Engineer: The surface this minibinder covers is mostly beta strand, hydrophobic in the middle with acidic residues to one side. It belongs to a transposase IS111A/IS1328/IS1533 N-terminal domain-containing protein.

Target sequence: MMIIGCDFHPSWQQVCWLDTETGESGEQKLVQASGDAERFYRQVAAPALIGMEATGNCHWLVDLLAEIGHELWVGDAASSCQSNRPCQT

Starting binder, 93 residues: PEKFEKLLIKLVFAILKIIKLKRKGKEITAKKAKRIIKEAFNEVMDDDESEELLDINFSDFDDSGDSDDEFTKELFRIMSRAKKQIEKKEKNQ

Structure prediction before any mutation:
């Protein structure tokens, strides 16, 4: 299962990942306008666990991750994530 | 199993924070990197457990590599080692 940390910005995001099965890890910048986020998350085997800090305007990311079958935890990245209600519309 | 996933998320975020600081041109020593990681572990476990996990997995981490790529590779190598140690601890409990 992939564990992904996301630093979300309106036009881009930085992700850091760890594959818990292989131990492979990396980081990558995703540009929202070019569709990098959709391509990245679709190539990740579901279910993955994505954590991000609470932020506005992430509704599209919540919808995308749910469509693919990934779980999103939203909250303080340094504390307990609030997986029940990741973003408010 | 949920504690395990939460620890891995915290570790991944700590690594991301360190990489972000390094890319902004900040001077990030091995000691500062360890402190950031320990603070993340402290949110899931007590200080003694966090210190033990840090000592086992990061005691040989240093800043001898000057390039960002070498520093980042070392961070990911140590993250992979920490993941194995966290899994071992879960199995023994």
């Amino acid at each position: 299962m992939m564990i992904i940390g996301c630093d979300f910005h309106p036009s881009w995001q930085q992700v850091c990942w760890l594959d818990t099965e292989t131990g492979e890890s990396g980081e990558q910048k995703l540009v929202q306008a070019s569709g990098d986020a959709e391509r990245f998350y679709r190539q990740v085997a579901a279910p993955a666990l994505i954590g991000m800090e609470a932020t506005g305007n992430c509704h599209w990311l919540v919808d995308l991750l749910a469509e693919i079958g990934h779980e999103l935890w939203v909250g303080d990245a340094a504390s307990s994530c609030q997986s029940n209600r990741p973003c408010q519309t | 199993p949920e504690k395990f996933e939460k620890l891995l998320i915290k570790l991944v975020f700590a690594i991301l924070k360190i990489i972000k600081l390094k890319r902004k041109g900040k001077e990030i020593t091995a000691k500062k990197a360890k402190r950031i990681i320990k603070e993340a572990f402290n949110e899931v476990m007590d200080d003694d457990e966090s210190e033990e996990l840090l000592d086992i997995n990061f005691s040989d981490f240093d800043d001898s590599g000057d390039s960002d790529d070498e520093f980042t590779k070392e961070l990911f190598r140590i993250m992979s080692r920490a993941k194995k140690q966290i899994e071992k601890k879960e199995k023994n409990q």

How do they meet?

Analyst: Binder helix 1 runs across target Ile3, Leu49 and Cys16 toward Asp7 and Glu27, while helix 4 covers target Leu18, Thr20 and the neighboring strand. All structures and binding effects here, however plausible, are computed rather than measured. Each round alters the parent sequence, the best design so far.

Engineer: The first round changes binder proline 1 to leucine, isoleucine 19 to leucine and lysine 83 to arginine. Pro1 has no lasting contact, Ile19 touches target Glu27, and Lys83 meets target Leu18 and Thr20. Do these substitutions make it a weaker predicted binder?

Analyst: No, a stronger one, and it becomes the parent sequence. Leu1 reaches target Leu49 and Trp73. Leu19 and Arg83 keep the same neighbors, though a hydrogen bond to the target's Thr20 backbone goes. The added hydrophobic contact may explain the gain, but no substitution is tested alone.

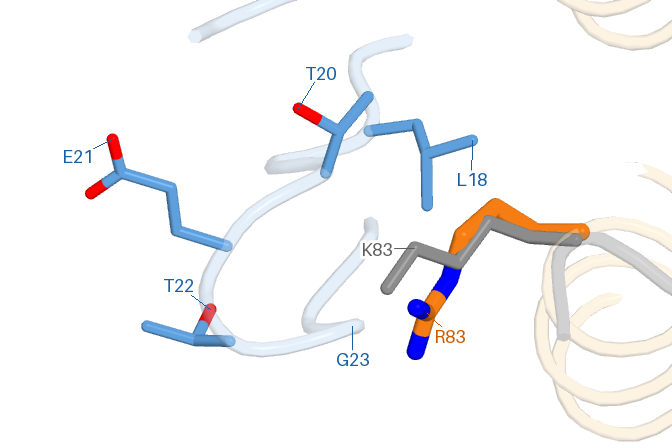
Lysine 83 to arginine, with the old side chain gray, the new one orange, and target residues including Leu18 and Thr20 blue. Here and below, any dashes link polar atoms that lie close in one sampled model; the text goes by what most predictions agree on, which may be fewer bonds.

Engineer: Next come lysine 20 to glutamine and glutamate 87 to phenylalanine. Lys20 forms a salt bridge with target Asp7, and Glu87 grazes target Thr20. Does this variant weaken or strengthen the modelled association?

Analyst: It weakens it, so the parent sequence stays. Gln20 hydrogen-bonds to target Asp7, and Phe87 rests against target Thr20. These contacts probably fail to repay the lost charge pairing.

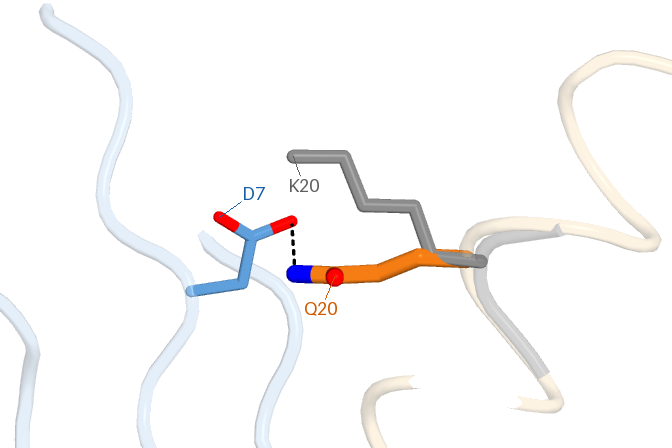
Lysine 20 to glutamine, beside target Asp7.

Engineer: Take lysine 20 to arginine, glutamate 43 to arginine and phenylalanine 76 to leucine. Lys20 pairs with target Asp7, Glu43 has no stable partner, and Phe76 covers target Cys16 and Ser25 through Glu27. Could this cost the binder some predicted grip?

Analyst: Yes, the grip loosens greatly, and the variant is dropped. No reliable binding arrangement emerges, so contacts cannot show which substitution is responsible.

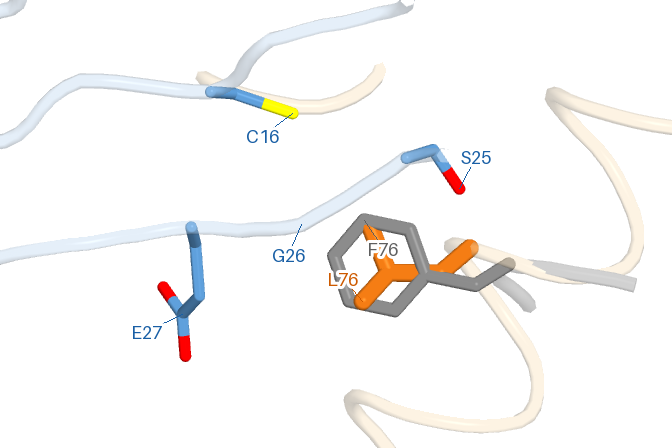
Phenylalanine 76 to leucine, with target Cys16, Ser25, Gly26 and Glu27.

Engineer: Now leucine 8 to glutamine, leucine 16 to isoleucine and arginine 83 to phenylalanine. On the target, Leu8 touches Ile3, Leu16 spans Gly5, Cys6, Asp7, Gln14 and Cys16, and Arg83 meets Leu18 and Thr20. True or false: this variant would outperform the parent sequence in predicted binding.

Analyst: False, it would fall far short, and its placement is uncertain. A polar glutamine may suit a hydrophobic site poorly, and isoleucine, branching close to the backbone, may not fit where leucine does.

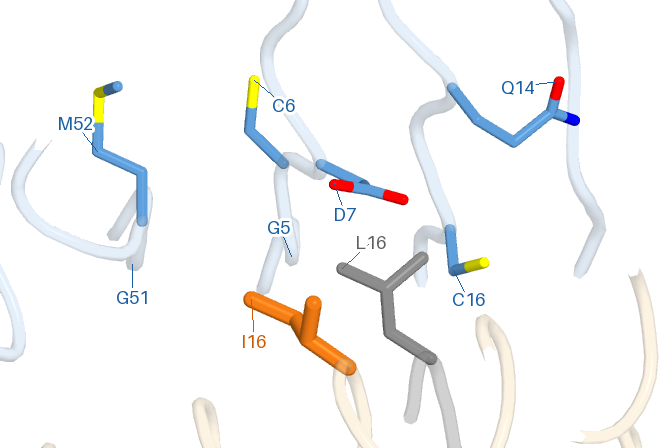
Leucine 16 to isoleucine, among target Gly5, Cys6, Asp7, Gln14 and Cys16.

Engineer: This round has phenylalanine 13 to methionine, lysine 24 to glutamate and glutamate 43 to arginine. Only Phe13 has steady contacts, with target Gly51 and Met52. Do these make the binder weaker in the predictions?

Analyst: No, stronger, and all three carry forward. Met13 keeps those contacts and adds target Gly5, while binder Glu24 and Arg43 remain unengaged. Binder Glu5 and Leu19 lose touch with target Met1 and Glu27, respectively. Flexible methionine may fit the space over the glycines better than a rigid ring, though the charge changes could contribute.

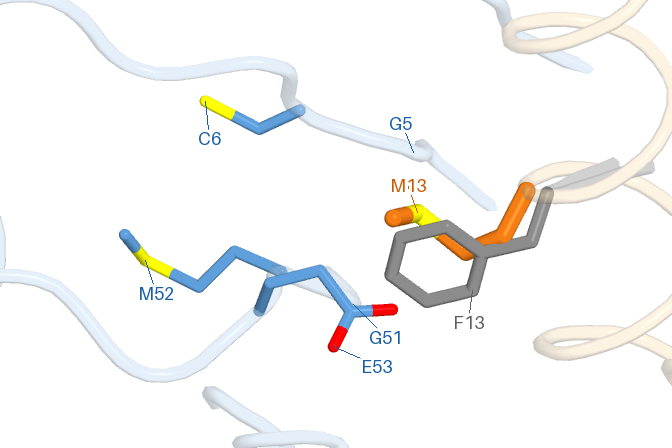
Phenylalanine 13 to methionine, near target Gly5, Gly51 and Met52.

Engineer: Consider leucine 8 to alanine and arginine 23 to lysine. Leu8 lies against target Ile3, while Arg23 touches target Gln14 and forms a salt bridge with target Glu27. Does the pair weaken or strengthen the computed association?

Analyst: It weakens it sharply, leaving no trustworthy complex. Alanine removes most of a hydrophobic side chain, and lysine keeps the charge but has less reach and fewer hydrogen-bond donors. Either could matter.

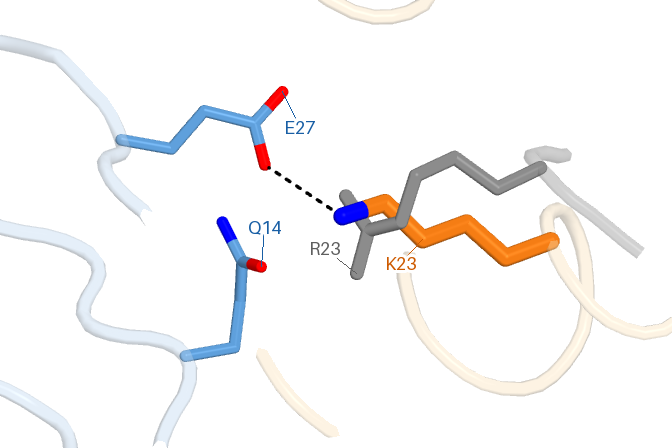
Arginine 23 to lysine, with target Gln14 and Glu27.

Engineer: What about leucine 8 to phenylalanine and arginine 83 to glutamine? Leu8 contacts target Ile3, and Arg83 lies on target Leu18 and Thr20, hydrogen-bonding to the latter's backbone. Could these cost some modelled grip?

Analyst: Yes, a great deal, and the binder has no dependable position. The ring may crowd a site sized for leucine, or glutamine may cover less of the target than arginine does.

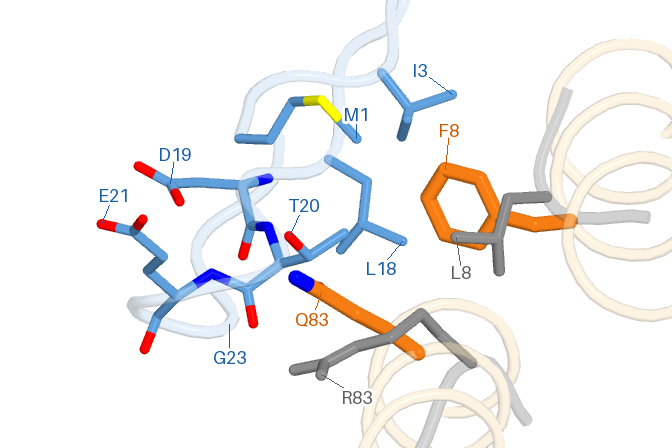
Arginine 83 to glutamine and leucine 8 to phenylalanine, overlaid on the earlier design's pose near target Ile3, Leu18 and Thr20.

Engineer: Next are lysine 6 to tyrosine and valine 12 to methionine. Lys6 touches target Trp73, and Val12 sits on target Ile3, Ile4 and Cys16. True or false: the variant is expected to bind better than the parent sequence.

Analyst: False, it would underperform. Tyr6 adds target Cys81, and Met12 gains target Trp17 and Leu18 but loses Ile4. Wider contact need not mean better fit, and compact valine may simply sit more comfortably here.

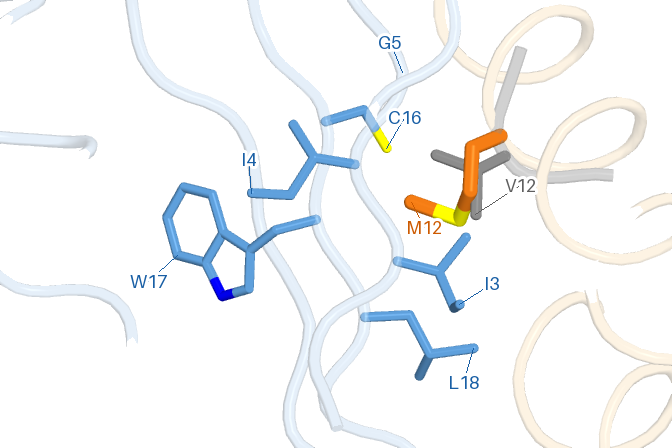
Valine 12 to methionine, with target Ile3, Ile4, Cys16, Trp17 and Leu18.

Engineer: Now phenylalanine 76 to leucine comes with serine 80 to arginine. Phe76 covers target Cys16 and Ser25 through Glu27, while Ser80 just brushes target Gly23. Does this make a weaker predicted binder?

Analyst: No, a stronger one, and both join the parent sequence. Leu76 keeps only target Gly26, but Arg80 lies along target Glu24 and Ser25, hydrogen-bonding to the serine. Binder Leu19 regains target Glu27, and binder Val12 loses target Ile4. Arginine's reach plausibly suits this polar strand. Leu76 is evidently tolerated in this setting, despite its presence in the third round.

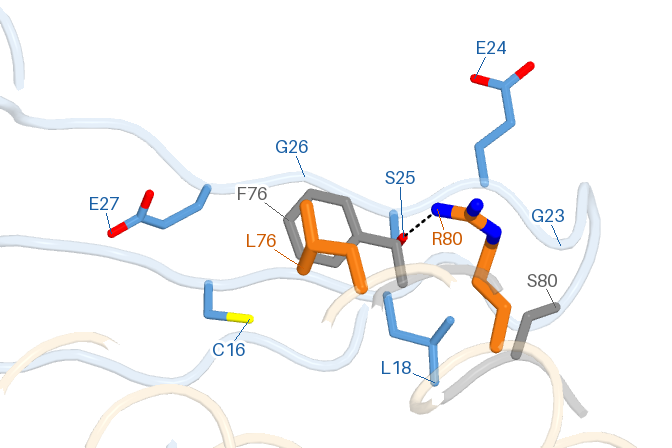
Phenylalanine 76 to leucine and serine 80 to arginine, along target Gly23 through Glu27.

Engineer: Take lysine 17 to arginine and asparagine 42 to methionine. Neither original residue touches the target consistently. Do they weaken or strengthen the predicted association?

Analyst: They do neither to any clear degree, so the parent sequence stays. The new side chains also find no lasting partner, which probably explains the tie.

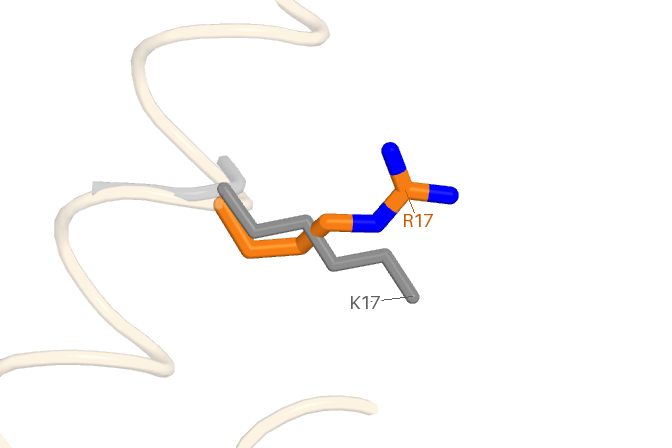
Lysine 17 to arginine, with no target residue near enough to draw.

Engineer: Then lysine 10 to leucine, leucine 19 to arginine and lysine 20 to asparagine. Lys10 hydrogen-bonds to the backbone of target Ala77, Leu19 touches target Glu27, and Lys20 pairs with target Asp7. Could the computed grip suffer?

Analyst: Yes, it loosens severely. Leu10 makes no stable contact, Arg19 meets target Glu27 without a salt bridge, and Asn20 offers target Asp7 only a hydrogen bond. The binder shifts, and helix 4 loses contacts with target Cys16, Glu24 and Gly26. The lysines may help hold it in register.

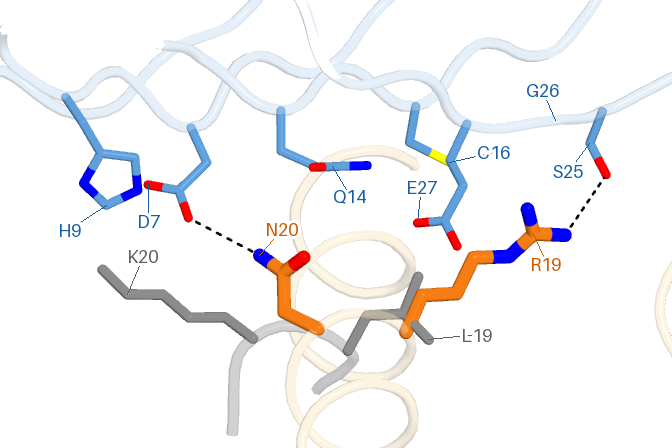
Leucine 19 to arginine and lysine 20 to asparagine, near target Asp7, Gln14 and Glu27.

Engineer: This round brings phenylalanine 4 to tyrosine and lysine 6 to arginine. Neither position currently has a steady target contact. True or false: the variant would beat the parent sequence in modelled binding.

Analyst: True, it would, and both substitutions are kept. Tyr4 only skims target Thr20, Arg6 has no regular partner, and binder Val12 recovers target Ile4. These small changes do not clearly explain the gain.

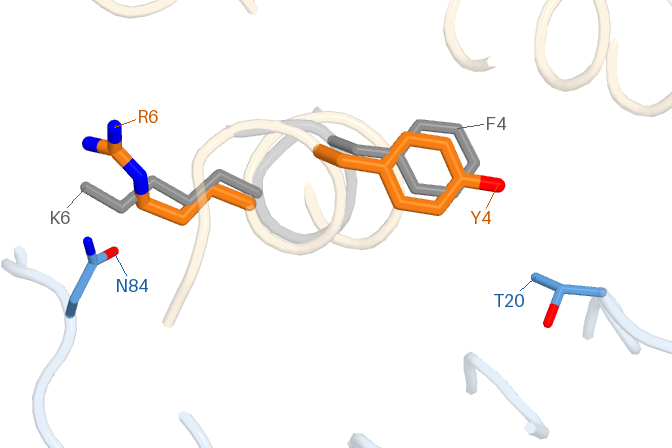
Lysine 6 to arginine and phenylalanine 4 to tyrosine, with target Thr20 and Asn84.

Engineer: Next, lysine 20 to arginine and methionine 79 to isoleucine. Lys20 bridges to target Asp7, and Met79 touches target Cys16. Is this predicted to make the binder weaker?

Analyst: Yes, much weaker, with no credible bound arrangement. Arg20 also appears in the third round, which casts suspicion on it, but shorter, branched Ile79 might fail to reach the target cysteine.

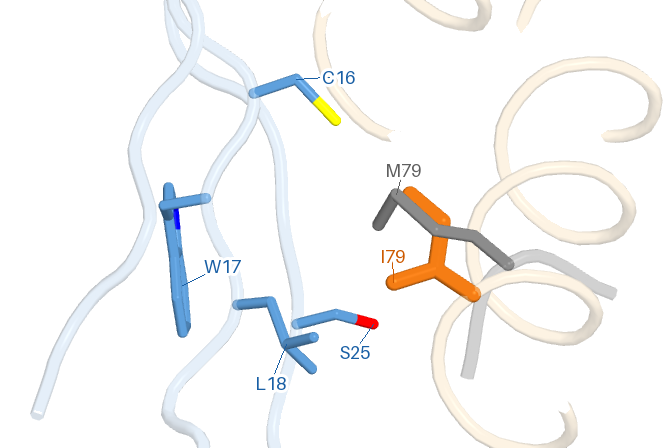
Methionine 79 to isoleucine, near target Cys16, Trp17, Leu18 and Ser25.

Engineer: Consider leucine 1 to proline, isoleucine 15 to threonine and leucine 16 to alanine. Leu1 meets target Leu49 and Trp73. Ile15 and Leu16 share target Cys16, and Leu16 also covers target Gly5 through Asp7 and Gln14. Does the modelled association weaken or strengthen?

Analyst: It weakens greatly, and the new contacts cannot be assigned. Each substitution reduces hydrophobic bulk at the interface, a likely cause whose shares cannot be separated.

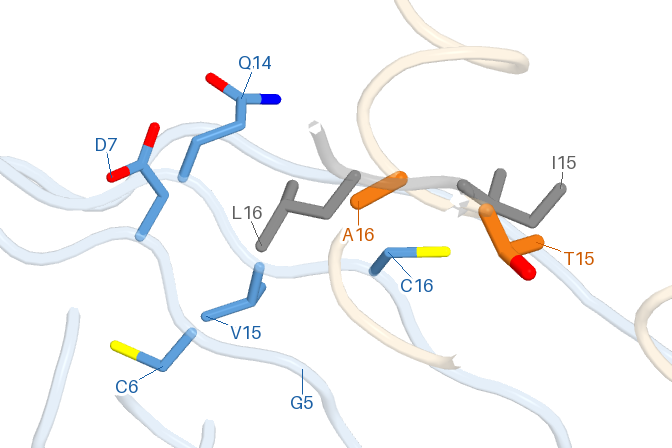
Leucine 16 to alanine and isoleucine 15 to threonine, over target Gly5, Asp7, Gln14 and Cys16.

Engineer: Now lysine 10 to arginine and lysine 20 to arginine. Lys10 grazes target Ser79, and Lys20 pairs with target Asp7. Could this cost some predicted grip?

Analyst: Yes, the grip loosens. Arg10 has no persistent contact, although Arg20 retains the salt bridge. The contacts offer little explanation, but every variant carrying Arg20 so far does worse, suggesting that shape matters there as well as charge.

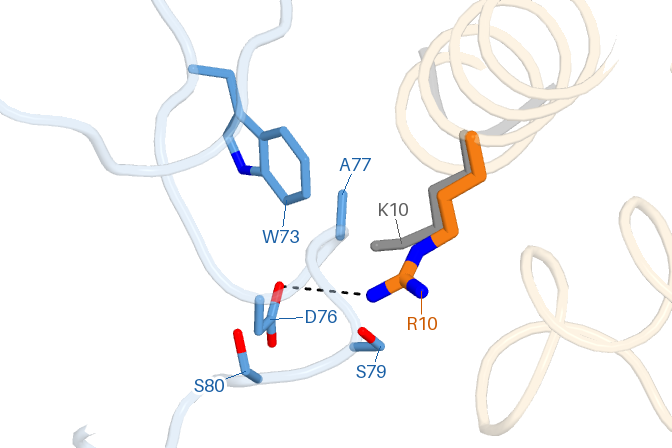
Lysine 10 to arginine, near target Asp76, Ala77 and Ser79.

Engineer: Take isoleucine 9 to leucine and lysine 10 to glutamate. Ile9 rests on target Leu49 and Trp73, and Lys10 lightly touches target Ser79. True or false: this would outperform the parent sequence in computed binding.

Analyst: False, it would underperform. Leu9 keeps its neighbors and adds target Ile3, Glu10 is unengaged, and binder Glu5 loses target Leu49. Altered packing or a negative charge near target Asp76 might be responsible.

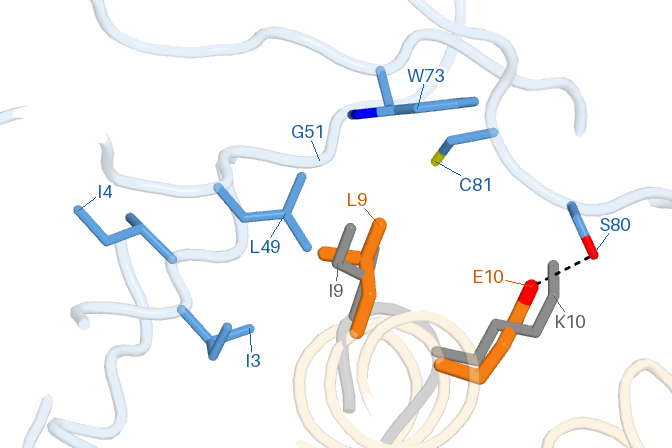
Isoleucine 9 to leucine and lysine 10 to glutamate, with target Ile3, Leu49 and Trp73.

Engineer: Here are leucine 1 to glutamate, glutamate 5 to arginine and asparagine 42 to glutamine. Leu1 touches target Leu49 and Trp73, Glu5 touches that same leucine, and Asn42 has no steady contact. Do these make a weaker predicted binder?

Analyst: Yes, weaker. Glu1 loses hold of the hydrophobic patch, while Arg5 reaches target Met1 and Trp73 and forms a salt bridge with target Glu71. Losing the leucine plausibly outweighs those additions.

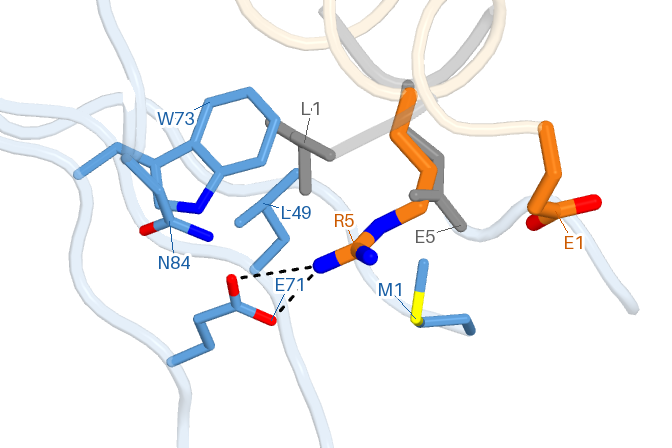
Glutamate 5 to arginine and leucine 1 to glutamate, near target Met1, Leu49, Glu71 and Trp73.

Engineer: What of arginine 6 to serine, isoleucine 9 to asparagine and threonine 72 to arginine? Arg6 lacks a stable contact, Ile9 lies on target Leu49 and Trp73, and Thr72 brushes target Glu27. Do they weaken or strengthen the expected association?

Analyst: They weaken it drastically, and the binder cannot be placed reliably. Polar asparagine on a hydrophobic patch is a likely cause, though the other substitutions may contribute.

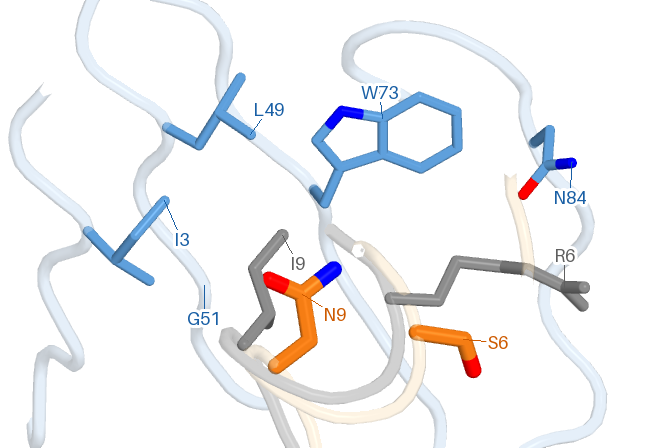
Isoleucine 9 to asparagine and arginine 6 to serine, overlaid on the earlier design's pose near target Ile3, Leu49 and Trp73.

Engineer: Which design comes out best?

Analyst: The parent sequence from the twelfth round: LEKYERLLIKLVMAILKILKLKREGKEITAKKAKRIIKEAFNRVMDDDESEELLDINFSDFDDSGDSDDEFTKELLRIMRRARKQIEKKEKNQ

It carries Leu1, Tyr4, Arg6, Met13, Leu19, Glu24, Arg43, Leu76, Arg80 and Arg83. Its predicted binding is far better than the starting design's, and its interface is modelled with confidence.

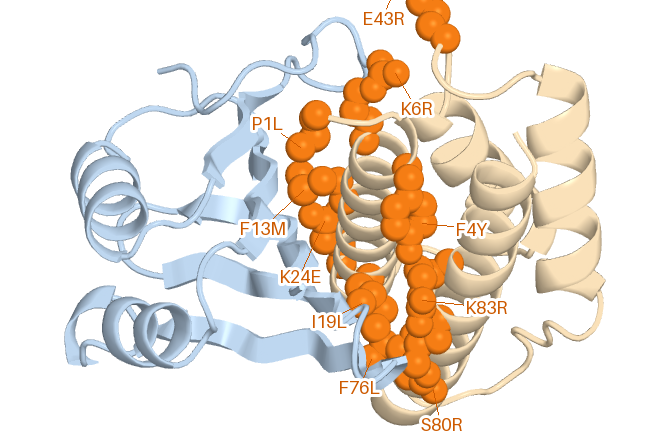
The whole final complex, with the target pale blue, the binder pale orange, and side chains that differ from the start as orange spheres.

Engineer: What does this target want from a binder?

Analyst: The predictions favor a closely fitted hydrophobic face along helix 1. Binder Leu1, just before the helix, joins Ile9 on target Leu49 and Trp73. Binder Leu8, Val12 and Ile15 cover the patch around target Ile3 and Cys16, while binder Met13 and Leu16 lie over target Gly5 and its neighbors.

At the polar margins they favor long, positive side chains: Lys20 for target Asp7, Arg23 for target Glu27, Arg80 along target Glu24 and Ser25, and Arg83 over target Leu18 and Thr20. Binder Leu19, Leu76 and Met79 complete the packing.

They disfavor variants that put polar residues on the hydrophobic face, resize binder Leu8 or Val12, reshape binder Leu16, or replace binder Lys10 or Lys20, even with arginine. Because the substitutions come in groups, each single-position preference remains an inference.